The target is the ribosomal subunit interface protein from Bacteroides.

Target sequence: MMEVGIHSINFEAREHLVNFVQEGVDKLERFYENIQKAEVFLKLKADPALNKEVGIRIHVPGTELYASKTCETFEEATDEVLEALIRQLKKYKARQVS

Starting antibody Fv, with heavy (HC) and light (LC) chains each numbered sequentially: VH: EVQLVQSGAEVKKPGASVKVSCKASGYLDKKEFIYWVRQAPGQGLEWIGEIGVRSQKKNFNEKFKSRATLTVDTSTSTAYLELSSLRSEDTAVYYCARTYKEQYWGQGTLVTVSS VL: DIQMTQSPSSLSASVGDRVTITCKASQNTADALAWFQQKPGKAPKGLIYSVSRLNSGVPSRFSGSGSGTDFTLTISSLQPEDFATYYCQQDSLHHATFGQGTKVEIK

Predicted starting complex, target first:
């Protein structure tokens, strides 16, 4: 079972946001069951227009995969980061099969 | 052995709405999504959309997005699909399924739309 | 949108035969791929998830394999209760798609 840590930086994330992020990260197990750990970093940056950053690091056998995105909302950034990680998982798995 | 029990068959006229319920015999796990799928007579399976149990985030097949509403009531462990502006091509058996890794399906609900 | 194409659309086989059904995705699926069995008048039943993992209670004669875009369901020795229609399904982050189905009939 994948261990998930969610960290908010410079603000306190509300329950709705934490649930949204947790659910999205848990969905990664559908795409690769051997993810060992996921670490989520939610950052509120100083830029008043585009300031909701999400970074997610996942630990897989032999390496780590990471993506980050800054968007108008944490929810949008989370979805974009998850899509990026799924693309990286595709490449990671392809290298293992050769 | 978690069972999903769906509401009974419905007969509707074009332009009406239908609401199908899907009750779990136990609790809904927060890691689960509820899928909705339909099957027209003699046809294959068509994914309508999903709702996450934890956050109630919804994702839809674009074909249904404007007409479908998905909800989950965690206190009663019941999911709902509402489909509006019904047409005769919406005649199908409607299934719910609970998914995390393995998928477990309800028995299906026949919705007949006749003009 | 990822589209799933199954081959063949139907097949005839005898009890004891080895049966192979293929499922091809229009794009790499990241192996979020499941197989289902459906008998007439009944709901689909899950057989396999994550390409190759058997659902609880599914006989070991069922197996799944593949990666990327090409996936296979194999029944090593067909039994009378295995005559049914089989579907593959892929998940993406925000969408799922079924193959069109493969009907396995008695020869």

All structures and outcomes here are computed predictions, and none has been checked by experiment.

What does LC Ala30Phe, in CDR-L1, do to the starting design?

Prediction: The mutant scores below the start. Alanine sits against target Phe31 and Lys90, with a backbone hydrogen bond to Lys93. Phenylalanine reaches Ile86 and Arg87 too, but that bond disappears, as does the backbone bond from LC Asn28 to target Lys90. The large ring probably displaces the loop. The starting design remains the current lead.

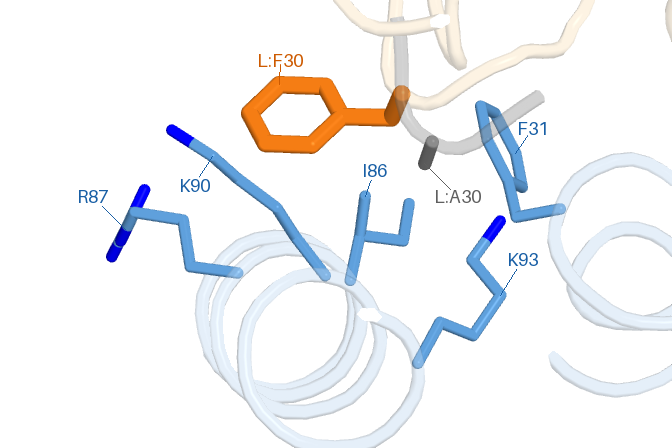
LC Ala30Phe near target Phe31, Ile86, Arg87, Lys90 and Lys93, with the old side chain gray, the new one orange and target residues blue. Only one of the repeated predictions is pictured each time, with dashes for its possible hydrogen bonds; the discussion ignores those that don't recur across predictions.

How does HC Arg54Asn, in CDR-H2, compare with the current lead?

Prediction: It comes out behind. Arginine lies along target Asn19, Gln22 and Glu23 and forms a salt bridge with Asp26. Asparagine gains a hydrogen bond to Asn19 but gives up Gln22 and the salt bridge, suggesting that length and positive charge matter on this acidic helix.

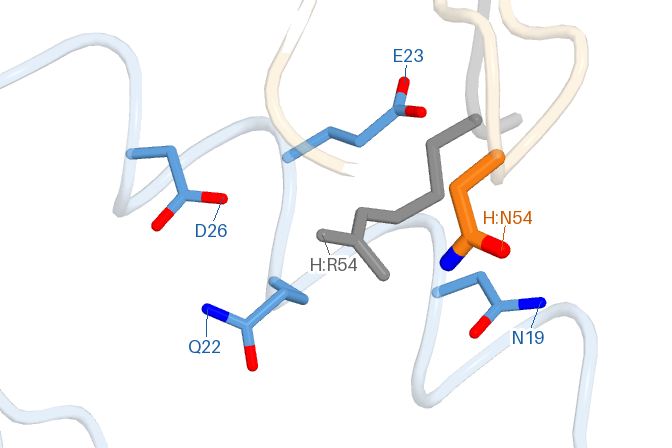
HC Arg54Asn with target Asn19, Gln22, Glu23 and Asp26.

What follows from LC Leu93Ile, in CDR-L3?

Prediction: The modelled interface deteriorates. Like leucine, isoleucine rests against target Leu82, Glu83 and Ile86 and bonds to Lys27 through its backbone. Some contacts are added, while LC Ala30 loses its bond to target Lys93. These shifts do not clearly explain the result, though branching nearer the backbone may fit less comfortably.

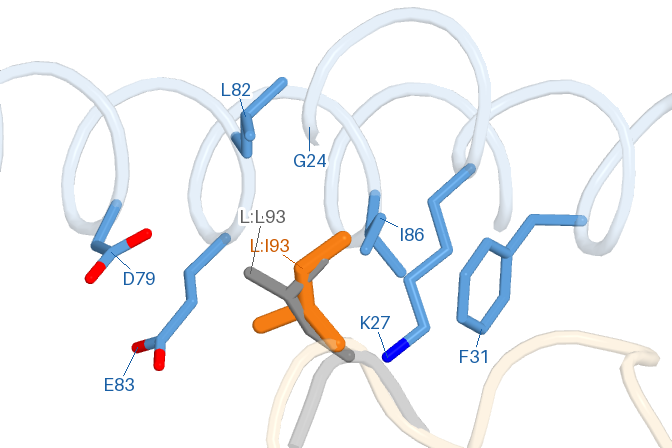
LC Leu93Ile among target Lys27, Leu82, Glu83 and Ile86.

What happens when HC Ser55Thr, in CDR-H2, is combined with LC Val51Ala, in CDR-L2?

Prediction: The pair comes out ahead and becomes the current lead. Threonine preserves serine's contact with target Asn19 and its backbone and side-chain hydrogen bonds to Glu23, and now also nestles against Glu23. LC position 51 has no consistent target contact with either residue. Some polar contacts lapse, including the salt bridge from HC Lys57 to target Asp79. The added methyl group may help, but this step cannot separate the mutations.

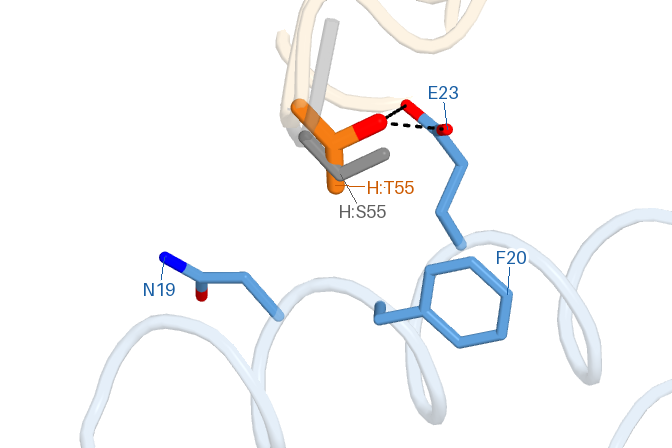
HC Ser55Thr with target Asn19, Phe20 and Glu23.

How does LC His94Phe, in CDR-L3, fare?

Prediction: The modelled interface improves, and the mutation is carried forward. Histidine only grazes target Lys27, Asp79 and Glu83. Phenylalanine settles against Asp79 and Glu83, and HC Lys57 regains its salt bridge to target Asp79. The larger, nonpolar ring plausibly covers the carbon portions of these acidic side chains better.

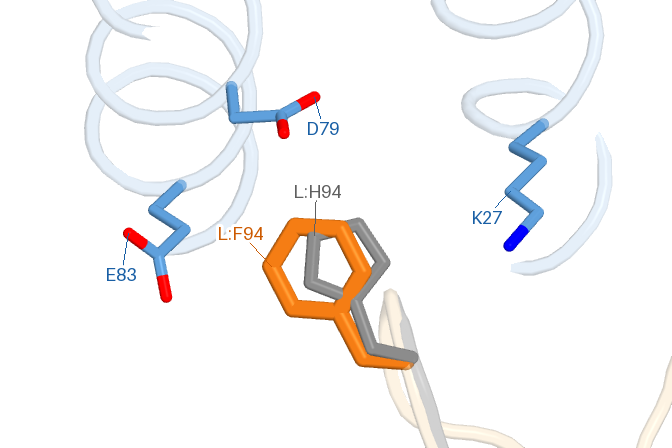
LC His94Phe with target Lys27, Asp79 and Glu83.

What is the effect of HC Thr55Arg, in CDR-H2?

Prediction: It scores far below the current lead. Arginine extends to target His16 and Phe20 but lacks threonine's side-chain hydrogen bond to Glu23, and forms no salt bridge in its place. Across the interface, LC Asp31 and LC Ala32 lose backbone bonds to target Phe31 and Arg30, respectively. The long side chain may shift how the whole antibody sits.

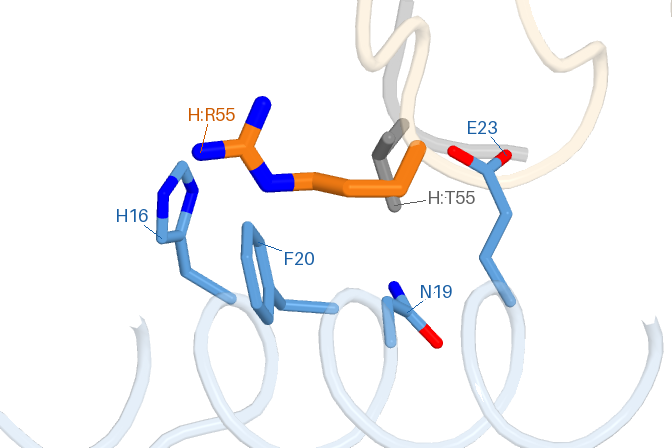
HC Thr55Arg with target His16, Asn19, Phe20 and Glu23.

Where do HC Phe33Asp, in CDR-H1, and LC Tyr49Glu, in the framework, leave the design?

Prediction: Together they come out far behind. Phenylalanine lies against target Glu23 and Lys27. Aspartate makes salt bridges with Lys27 and Arg30 but puts a negative charge close to Glu23. At LC position 49, tyrosine's light contact with target Glu33 vanishes, and elsewhere HC Tyr100 loses its hydrogen bond to target Glu29. Repulsion and lost aromatic packing are plausible causes, though neither mutation can be blamed alone.

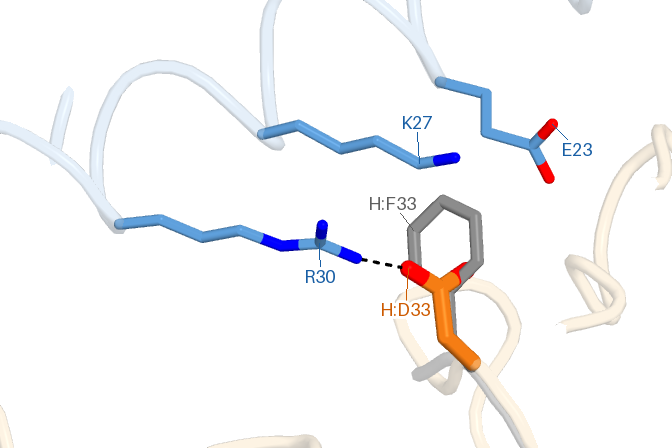
HC Phe33Asp with target Glu23, Lys27 and Arg30.

What does HC Lys57Arg, in CDR-H2, change?

Prediction: This design scores above the current lead and replaces it. Both residues lean on target Phe20 and form a salt bridge with Asp79, so the contacts alone do not explain the gain. Arginine's broad, flat guanidinium group may suit an aromatic ring and a carboxylate better than lysine's amine does.

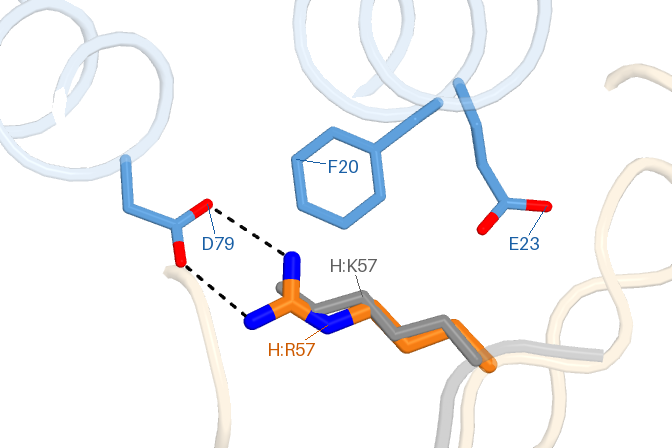
HC Lys57Arg with target Phe20, Glu23 and Asp79.

How does the design respond to LC Leu93Gln, in CDR-L3?

Prediction: The modelled interface deteriorates sharply. Leucine fits among target Lys27, Leu82, Glu83 and Ile86. Glutamine merely brushes Phe31, Glu83, Ile86 and Lys90, and the backbone bond to Lys27 is gone. A polar amide appears poorly matched to this largely hydrophobic patch.

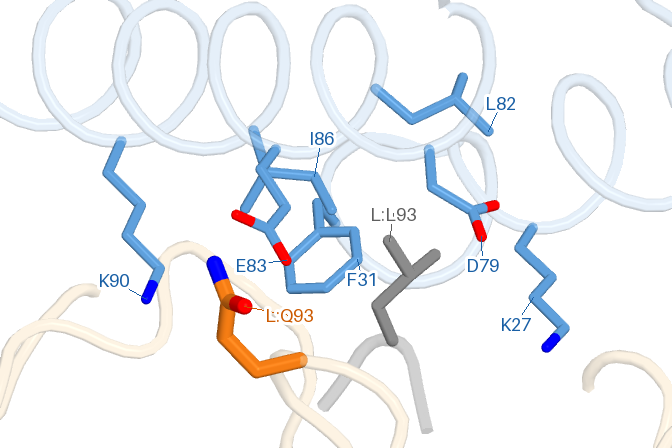
LC Leu93Gln among target Lys27, Phe31, Leu82, Glu83, Ile86 and Lys90.

What comes of HC Arg54Glu, in CDR-H2?

Prediction: The mutant lands far behind the current lead. Glutamate touches and hydrogen bonds to target Asn19 but loses arginine's contacts with Gln22, Glu23 and Asp26. HC Glu50 also loses its salt bridge to target Arg30, although HC Arg57 gains one to target Glu23. Reversing the charge beside acidic residues probably pushes this part of the loop away.

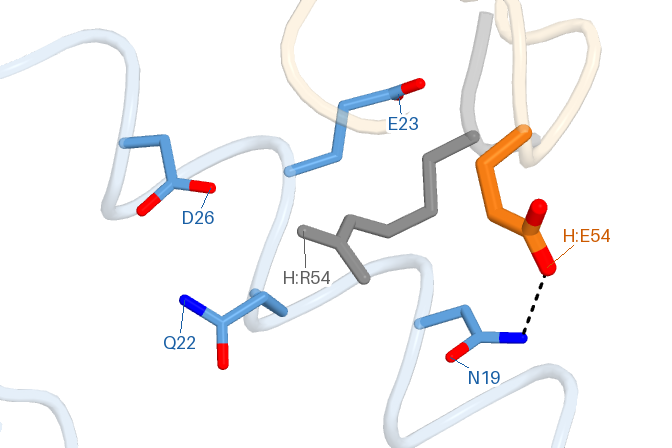
HC Arg54Glu with target Asn19, Gln22, Glu23 and Asp26.

How does LC Leu93Pro, in CDR-L3, rank?

Prediction: It scores below the current lead. Proline retains the backbone bond to target Lys27 and the packing against Ile86, but no longer rests against Lys27, Leu82 or Glu83. Its compact ring seems to leave part of the patch unfilled. Taken with isoleucine and glutamine, this suggests that both leucine's shape and its nonpolar character count.

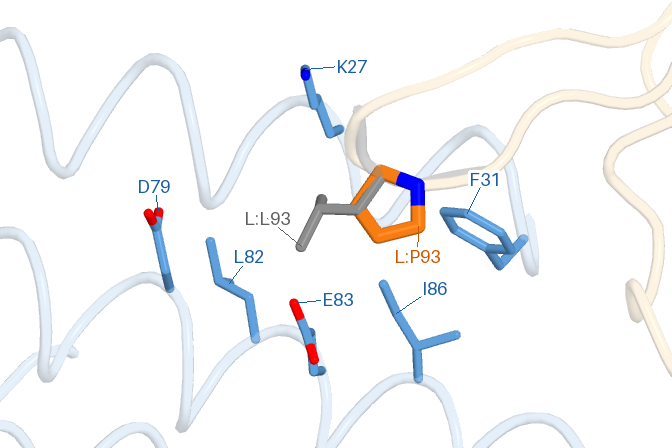
LC Leu93Pro among target Lys27, Leu82, Glu83 and Ile86.

What does HC Arg54Gln, in CDR-H2, do?

Prediction: The modelled interface deteriorates. Glutamine engages only target Asn19, through packing and a hydrogen bond, giving up Gln22, Glu23 and Asp26. Both neutral amides cost less than glutamate, which fits the idea that losing the positive charge hurts and reversing it hurts more.

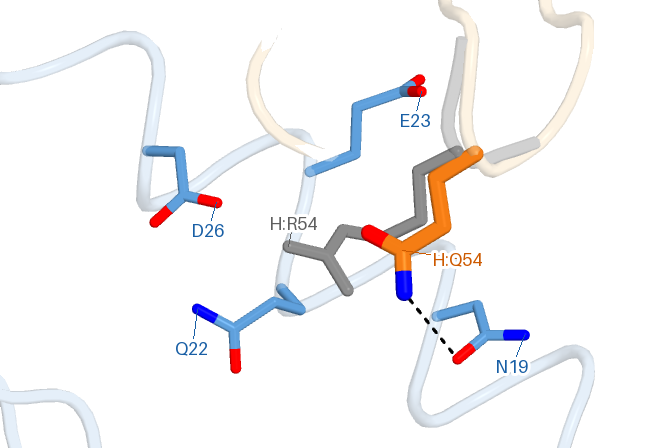
HC Arg54Gln with target Asn19, Gln22, Glu23 and Asp26.

What results from pairing HC Arg54Gly, in CDR-H2, with LC Asp91Trp, in CDR-L3?

Prediction: The pair scores far below the current lead. Glycine keeps none of arginine's contacts, while tryptophan lies against target Arg30 as aspartate does. HC Tyr35 loses its hydrogen bond to target Arg30, and HC Thr55 its backbone bond to target Glu23. Earlier steps make the missing arginine a likely contributor, but tryptophan's share is unknown.

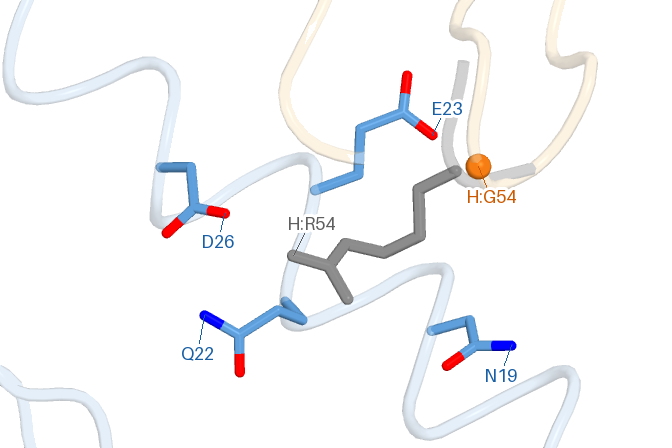
HC Arg54Gly with target Asn19, Gln22, Glu23 and Asp26.

How does LC Tyr49Pro, in the framework, affect the design?

Prediction: It comes out behind. Tyrosine only skims Glu33 in a target loop, and proline makes no lasting contact. LC Asp31 loses its backbone bond to target Phe31, and LC Ala32 its packing against target Arg30, while HC Lys31 gains contacts with target Asp26 and Glu29. Proline may disturb the framework that supports CDR-L1.

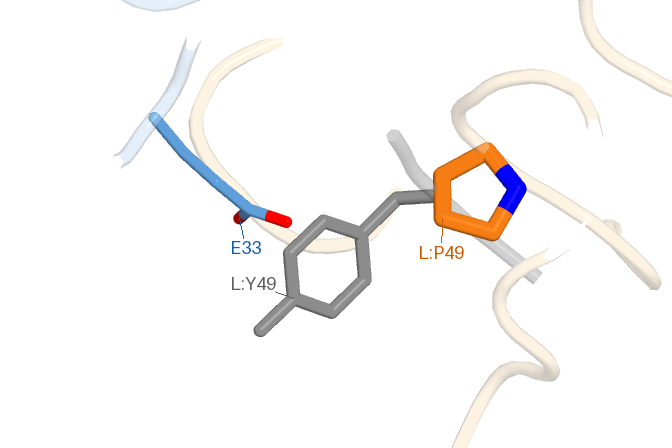
LC Tyr49Pro with target Glu33.

What is the outcome of LC Thr29Ile, in CDR-L1?

Prediction: The mutant scores below the current lead, which stays unchanged. Threonine and isoleucine both make only glancing contact with target Phe31 and Lys90, and LC Ser92 gains a backbone bond to target Arg30. Nothing in these contacts accounts for the decline.

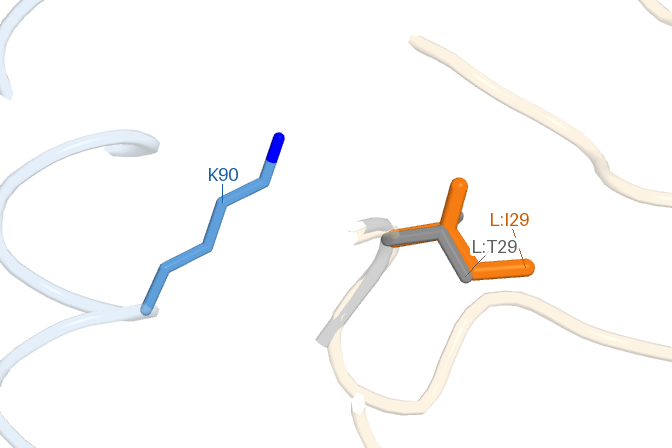
LC Thr29Ile with target Lys90.

The best design overall carries HC Ser55Thr, HC Lys57Arg, LC Val51Ala and LC His94Phe. It comes out far ahead of the start in the prediction, and its interface is modelled with confidence.

Final sequence: VH: EVQLVQSGAEVKKPGASVKVSCKASGYLDKKEFIYWVRQAPGQGLEWIGEIGVRTQRKNFNEKFKSRATLTVDTSTSTAYLELSSLRSEDTAVYYCARTYKEQYWGQGTLVTVSS VL: DIQMTQSPSSLSASVGDRVTITCKASQNTADALAWFQQKPGKAPKGLIYSASRLNSGVPSRFSGSGSGTDFTLTISSLQPEDFATYYCQQDSLFHATFGQGTKVEIK

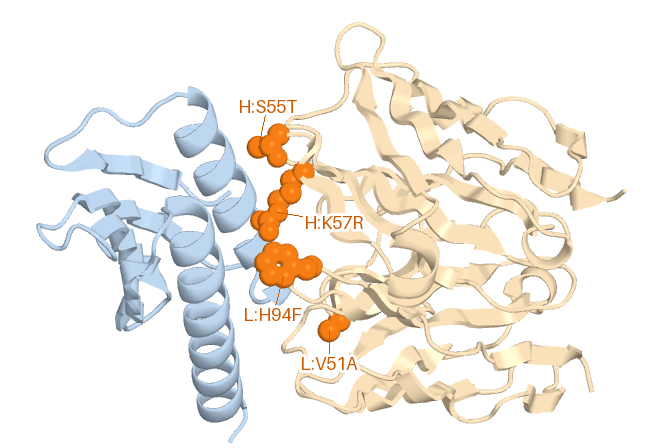
The whole final complex, with the target pale blue, the binder pale orange and side chains that differ from the start as orange spheres.

The predictions favor a binder that meets the target's acidic helical surface with well-placed arginines: HC Arg54 for target Asp26, and HC Arg57 for target Asp79 and Phe20. Between them, HC position 55 suits a small hydroxyl-bearing residue that bonds to target Glu23. Nonpolar packing comes from LC Leu93 against target Leu82 and Ile86, LC Phe94 against target Asp79, HC Phe33 against target Glu23 and Lys27, and a small LC Ala30 beside target Phe31. The best model also keeps HC Glu50 paired with target Lys27 and Arg30, and LC Asp31 with target Lys93, though neither binder residue is varied here.

The predictions disfavor replacing HC Arg54, especially with an acid, and replacing LC Leu93, especially with a polar residue. They also weigh against bulk at HC position 55 or LC position 30, proline at LC position 49 and isoleucine at LC position 29. New contacts alone do not ensure a better modelled interface, particularly when existing hydrogen bonds and packing are lost in exchange.